Shaping a minibinder against a sugar metabolism transcriptional regulator

How can a small protein cover a greasy patch without stranding the polar groups around it? The site on this target, a sugar metabolism transcriptional regulator from an unclassified Thermopetrobacter, posed that problem. Its mostly helical surface mixed leucine, methionine, alanine and proline with charges of both signs.

The target sequence was: MLSAIHGYLKEHGPAPLADIAAHVGAEPAAVLPMLELLEKKGRVRRIEMTETMCGACTRCAPTARIEWAACG

The starting design, a helical minibinder of 89 residues, was: SSEEDKEEIDRLVREISKRFPEKHRRRMRKIRRLIERIKRNPKAARLLRRILRPFLKMLEEIDPNDDEAMDNVLESLERIVRAILAAAN

Predicted complex (target, then binder):
Amino acid sequence: MLSAIHGYLKEHGPAPLADIAAHVGAEPAAVLPMLELLEKKGRVRRIEMTETMCGACTRCAPTARIEWAACG
Amino acid sequence: SSEEDKEEIDRLVREISKRFPEKHRRRMRKIRRLIERIKRNPKAARLLRRILRPFLKMLEEIDPNDDEAMDNVLESLERIVRAILAAAN
């Protein structure tokens, strides 16, 4: 699991949790602790982005987006 | 079926428990009590089964002597179990 996650990010670049979970065939809730462990070991890094989401109505709300990337 | 989910959870919890040193016995006992509450809800139990399988695979890649990693993983397990139980209410 840990090796598969790191390898995916190394090959495919930054990706959100949902893409990583789909690749390894596991629930996102199970994959998140794996990413957190890899982050603490310096194998991945968290990239936080803020996006403004505008729907069909007049409301616009910023949405934080998190991607994960391999370190080295 | 619901009974198959409960049986698989019991097996996975035994395997996960074996990987933690005795110093985590109290925390593991607390987690197991929460898991027993989850098993009473069929949807929550199925979700827990799907989470515990890859969680055990992660543990197989961790050095059991890496105390910090083992502490982090156990804390994550408790967080997941509590979140599932909260969502089941």
């Amino acid at each position: 699991m840990l090796s598969a996650i790191h390898g995916y990010l190394k090959e495919h670049g930054p990706a959100p949790l949902a893409d990583i979970a789909a690749h390894v065939g596991a629930e996102p809730a199970a994959v998140l602790p794996m990413l957190e462990l890899l982050e603490k070991k310096g194998r991945v890094r968290r990239i936080e982005m803020t996006e403004t989401m505008c729907g069909a109505c007049t409301r616009c709300a910023p949405t934080a987006r998190i991607e994960w990337a391999a370190c080295g | 079926s619901s009974e198959e989910d409960k049986e698989e959870i019991d097996r996975l919890v035994r395997e996960i428990s074996k990987r933690f040193p005795e110093k985590h016995r109290r925390r593991m006992r607390k987690i197991r009590r929460l898991i027993e509450r989850i098993k009473r809800n069929p949807k929550a139990a199925r979700l827990l089964r799907r989470i515990l399988r890859p969680f055990l695979k992660m543990l197989e890649e961790i050095d059991p002597n890496d105390d910090e990693a083992m502490d982090n993983v156990l804390e994550s397990l408790e967080r997941i179990v509590r979140a599932i139980l909260a969502a089941a209410n």

All structures and binding effects here were predicted from computer models of the interface, and none was measured. Each mutant was built on and compared with the best design so far, called the template. Edits always refer to the binder.

The likely effect of the first edit, glutamate 61 to aspartate, was much weaker predicted binding. From helix 3, Glu61 had hydrogen-bonded to the backbone of the target's Met1, Leu2 and Ser3, and to the Ser3 side chain. The mutant had no reliable docked position. Aspartate keeps the charge but is one carbon shorter, so it may have fallen short of these partners.

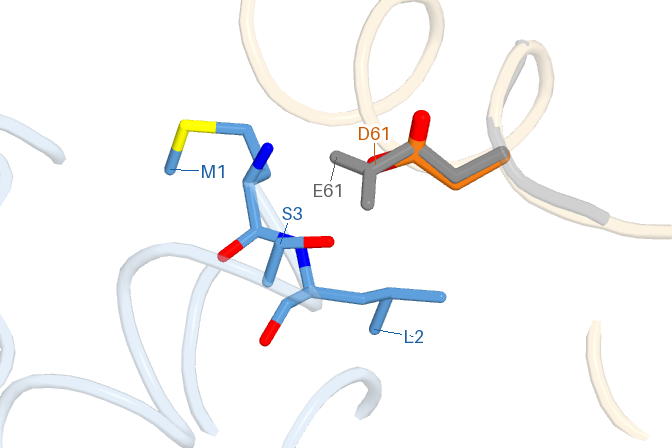
Glutamate 61 to aspartate, overlaid on the template's pose by Met1, Leu2 and Ser3, with the old side chain gray, the new one orange and target residues blue. Dashes in these pictures mark polar contacts in a single prediction; a bond that most other predictions lack is treated as absent in the text.

With arginine 19 to leucine, in helix 1, the binder was predicted to bind less avidly. Neither residue made steady contact with the target, so the contacts did not explain the loss.

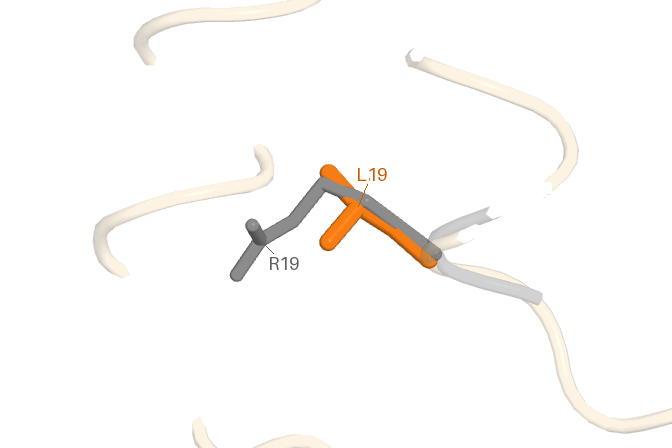
Arginine 19 to leucine, with no target residue close enough to draw.

Changing glutamate 68 to aspartate, in helix 4, kept computed affinity about the same. Neither acid engaged the target consistently, which probably made the length unimportant here.

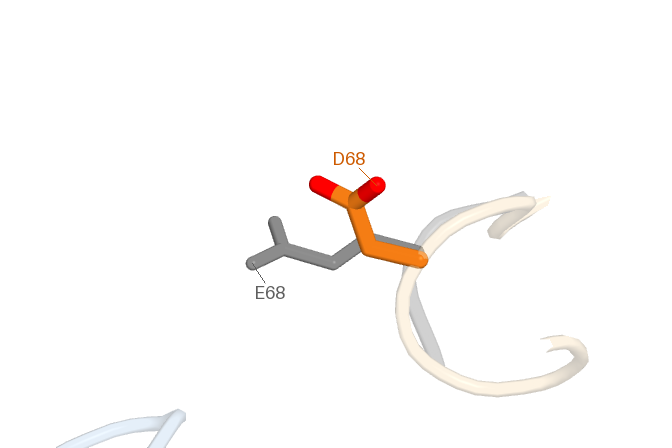
Glutamate 68 to aspartate, with no target residue in range.

Serine 76 to lysine seemed to diminish modelled affinity sharply. Ser76, in helix 4, had rested against the target's Pro33, and the mutant could not be placed with confidence. A long, charged side chain may have been too much for that close approach.

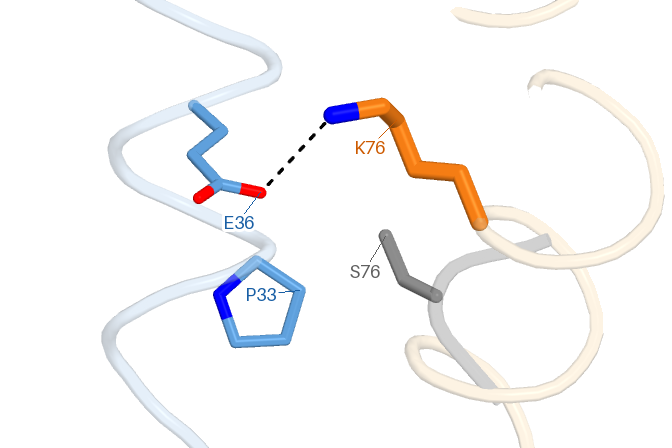
Serine 76 to lysine, beside the target's Pro33 and Glu36.

For methionine 58 to alanine together with glutamate 61 to tyrosine, the expected effect was far weaker binding. Met58, in helix 3, had covered the target's Leu2 and Met34. The pair removed both that hydrophobic bulk and the carboxylate at 61, and no convincing complex emerged. Either edit could have been responsible.

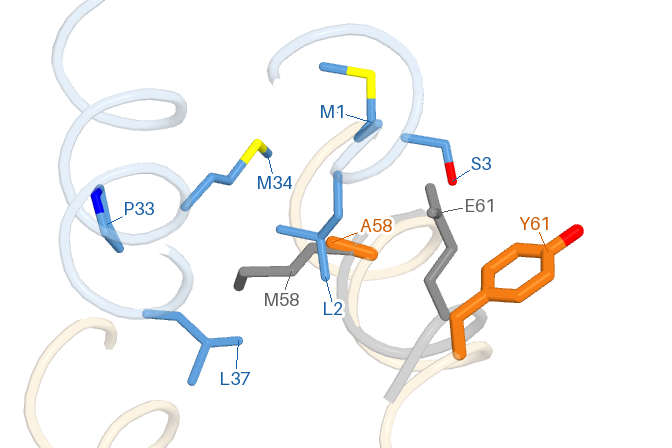
Methionine 58 to alanine and glutamate 61 to tyrosine, overlaid on the template's pose by Met1, Leu2, Ser3, Pro33, Met34 and Leu37.

With isoleucine 62 to valine and aspartate 66 to glutamate, predicted binding was much less avid. In the loop after helix 3, Ile62 had touched the target's Leu37, and Asp66 had formed a salt bridge with its Lys41. Both edits were chemically conservative, yet the docking became uncertain, and their effects could not be separated.

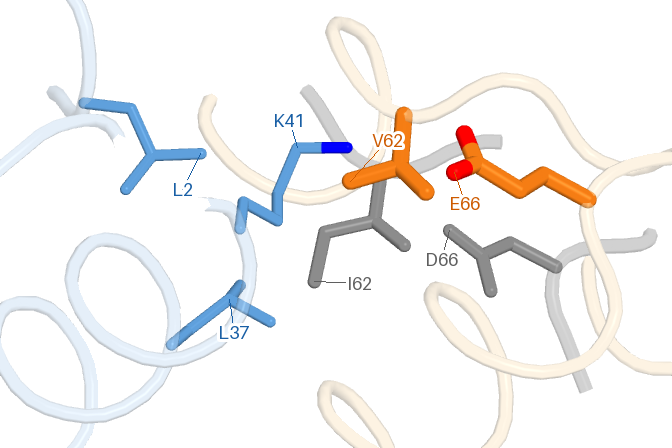
Isoleucine 62 to valine and aspartate 66 to glutamate, near the target's Leu2, Leu37 and Lys41.

Combining leucine 47 to tyrosine with glutamate 61 to aspartate lowered computed affinity greatly. Leu47, in helix 3, had leaned on the target's Glu27, and the mutant found no dependable pose. Asp61 alone had already done that, so little could be learned about the tyrosine.

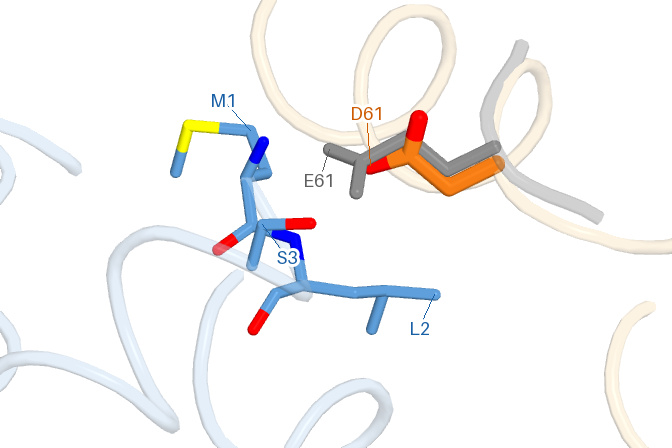
The glutamate 61 to aspartate edit of this pair, overlaid on the template's pose by Met1, Leu2 and Ser3.

Phenylalanine 55 to leucine appeared to cut predicted affinity severely. Phe55, in helix 3, had only grazed the target's Met34, too little to explain why the modelled complex became unreliable. The ring may have supported the binder's own packing.

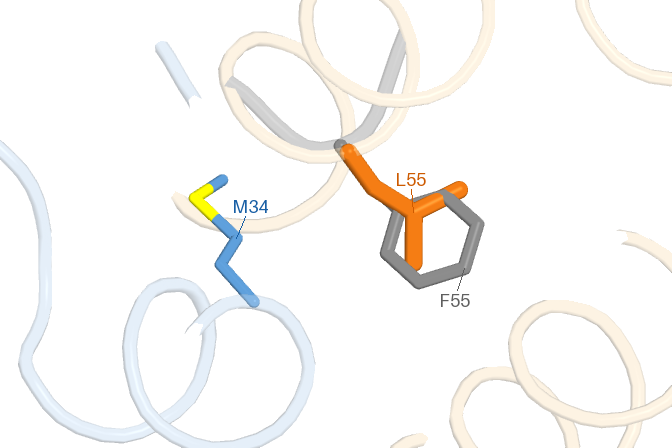
Phenylalanine 55 to leucine, overlaid on the template's pose by Met34.

The likely effect of isoleucine 62 to leucine with asparagine 65 to alanine, both in the loop, was stronger modelled binding. Leu62 kept the contact with the target's Leu37 and also reached its Leu2, while position 65 had no steady partner before or after. Leucine branches farther from the backbone, which may have helped it span the patch, but neither edit was tested alone. Both entered the template.

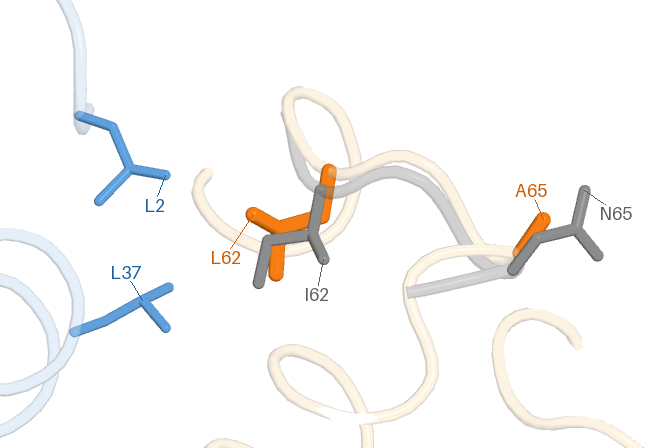
Isoleucine 62 to leucine and asparagine 65 to alanine, with the target's Leu2 and Leu37.

With proline 54 to isoleucine and valine 73 to lysine, the binder was expected to bind far less avidly. Pro54, in helix 3, had sat against the target's Ala26 and Ala30, while Val73, in helix 4, had brushed its Leu37. No trustworthy pose remained. Crowding at 54 or a charge beside the hydrophobic patch could each have been the cause.

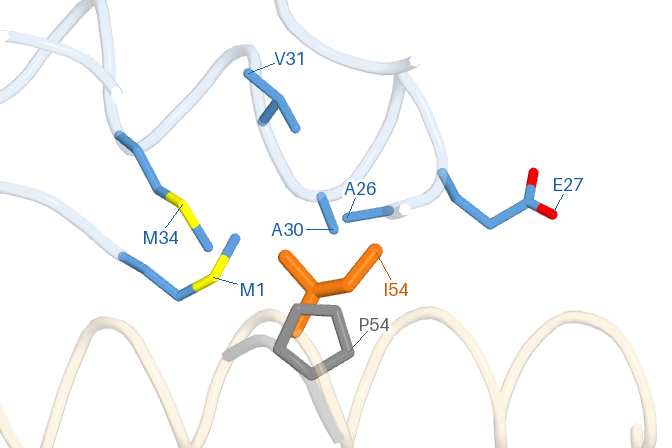
The proline 54 to isoleucine edit, overlaid on the template's pose by Met1, Ala26, Glu27, Ala30, Val31 and Met34.

Changing serine 76 to leucine lowered predicted affinity greatly. Leucine still met the target's Pro33, but the binder's Leu47 and Ile51 lost their hold on Glu27. Taken with the lysine mutant, this suggested that bulk at 76 disturbed the seating of the whole binder.

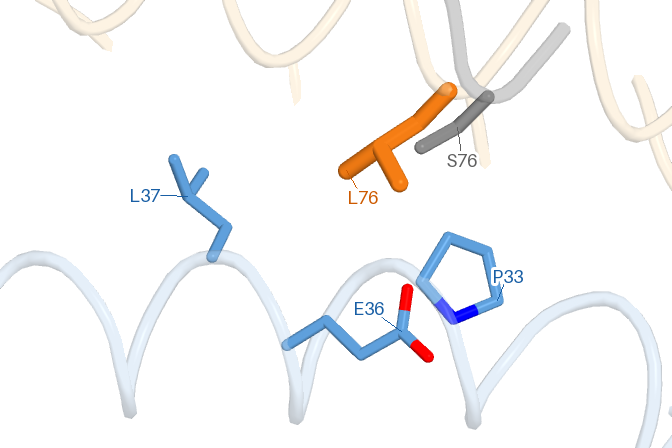
Serine 76 to leucine, beside the target's Pro33, Glu36 and Leu37.

Arginine 53 to lysine seemed to leave computed affinity essentially intact. This helix 3 position kept its positive charge and had no lasting target contact either way.

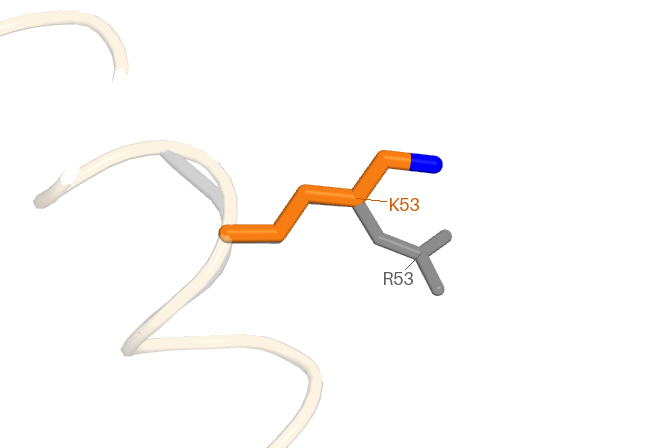
Arginine 53 to lysine, with no target residue near enough to show.

The predicted effect of alanine 69 to glutamine was much weaker binding. Ala69, in helix 4, had lightly touched the target's Leu37 and Lys41. Glutamine pressed against Leu37, but the binder's Asp66 lost its salt bridge to Lys41, perhaps because the longer side chain got in the way.

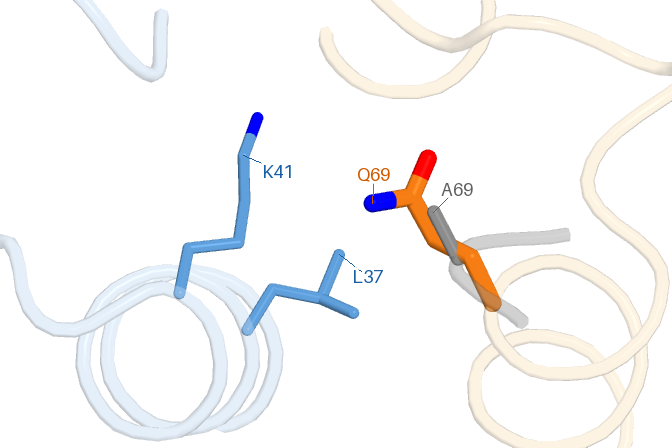
Alanine 69 to glutamine, near the target's Leu37 and Lys41.

With glutamate 61 to alanine, modelled binding was far less avid. A methyl group cannot accept hydrogen bonds from the target's first residues, and without them the binder had no well-defined position.

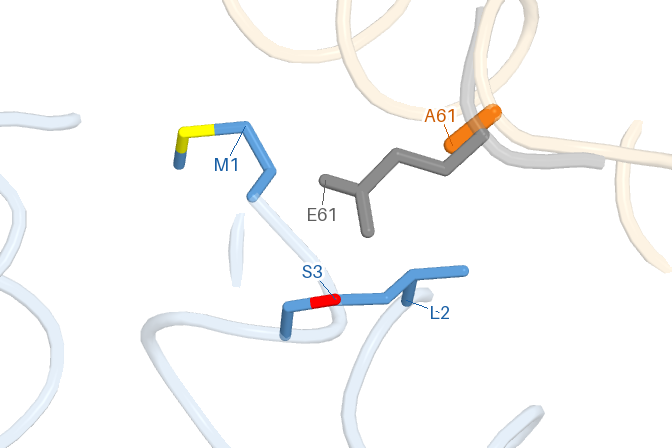
Glutamate 61 to alanine, overlaid on the template's pose by Met1, Leu2 and Ser3.

Changing proline 54 to alanine raised predicted affinity. Alanine only skimmed the target's Met1, Ala26, Ala30 and Met34, but the binder's Phe55 now settled against Ala30 and Pro33. A small, helix-friendly residue may have let the neighbouring ring move in. Ala54 joined the template.

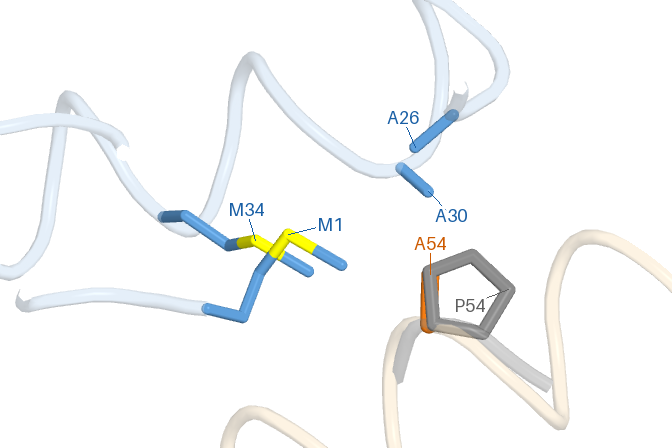
Proline 54 to alanine, with the target's Met1, Ala26, Ala30 and Met34.

Alanine 54 to glycine seemed to diminish computed affinity steeply. Glycine kept only faint contact with the target's Ala30 and Met34. Although the binder's Ile51 gained Ala29, Phe55 came away from Ala30. Smallness alone was apparently not enough, and glycine's flexibility may have loosened the helix.

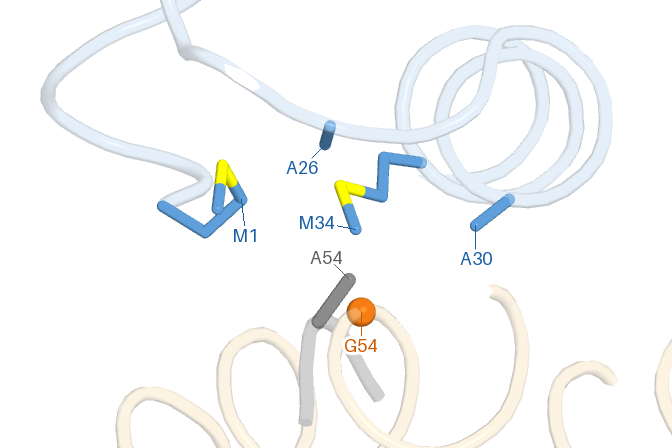
Alanine 54 to glycine, with the target's Met1, Ala26, Ala30 and Met34.

The expected effect of asparagine 72 to histidine, in helix 4, was stronger binding. Asn72 had hydrogen-bonded to the target's Lys40. Histidine instead bonded to the backbone of Pro33 and lay against Glu36, Leu37 and Lys40, while the binder's Ala69 closed onto Leu37. A ring that is both flat and polar probably suited this mixed surface. His72 was carried forward.

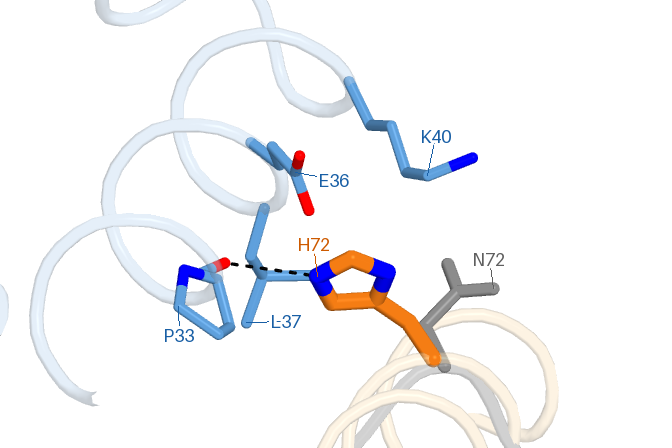
Asparagine 72 to histidine, among the target's Pro33, Glu36, Leu37 and Lys40.

With aspartate 66 to glutamate and arginine 79 to isoleucine, the binder was predicted to bind about as before, and the template stayed unchanged. Glu66 preserved the salt bridge to the target's Lys41, whereas Ile79, in helix 4, gave up arginine's bridge to Glu36. That bridge looked dispensable, unless the edits offset each other. The result also cast suspicion on Val62 in the earlier pairing with Glu66.

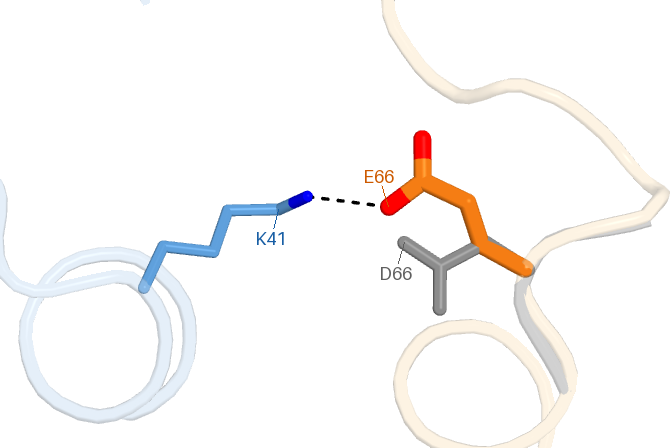
The aspartate 66 to glutamate edit, with the target's Lys41.

Changing glutamate 61 to isoleucine lowered modelled affinity greatly. Isoleucine still touched the target's Leu2 but made none of the hydrogen bonds. The binder's Met58 also lost Leu2, and Ile51 lost Ala30. Hydrophobic contact apparently could not replace a well-placed carboxylate.

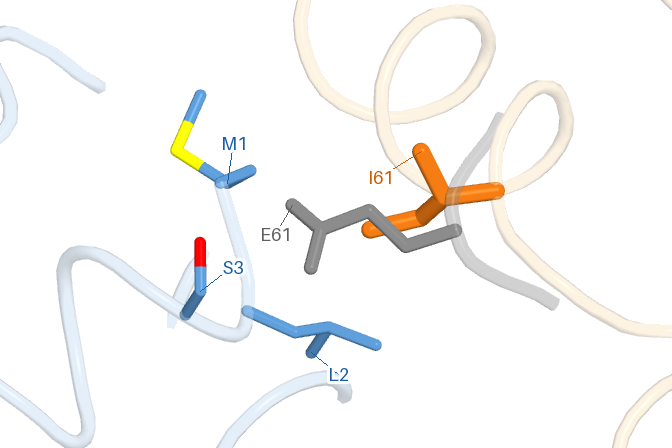
Glutamate 61 to isoleucine, by the target's Met1, Leu2 and Ser3.

The best design overall therefore carried proline 54 to alanine, isoleucine 62 to leucine, asparagine 65 to alanine and asparagine 72 to histidine. Its interface was confidently modelled, and it was predicted to bind far better than the starting design.

Its sequence was: SSEEDKEEIDRLVREISKRFPEKHRRRMRKIRRLIERIKRNPKAARLLRRILRAFLKMLEELDPADDEAMDHVLESLERIVRAILAAAN

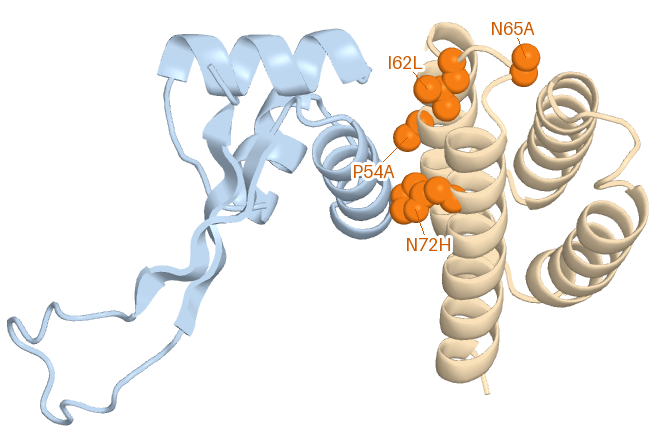
The final complex, with the target pale blue, the binder pale orange and side chains that differ from the start as orange spheres.

The predictions favored glutamate at binder position 61, bonded to the start of the target chain, and every mutant that replaced it fared far worse. Beside it, the binder's Phe55, Met58 and Leu62 covered the hydrophobic strip formed by the target's Leu2, Ala30, Pro33, Met34 and Leu37, and His72 added both packing and a backbone hydrogen bond. At the edges, the binder's Leu47, Arg50 and Ile51 met the target's Glu27, and an acid at 66 paired with its Lys41.

Where the helices approached closely, the models preferred small side chains: alanine at 54 and 69, and serine at 76. They argued against bulk at 69 or 76, glycine or proline at 54, and leucine in place of Phe55 or Arg19, even though that arginine had no steady contact with the target.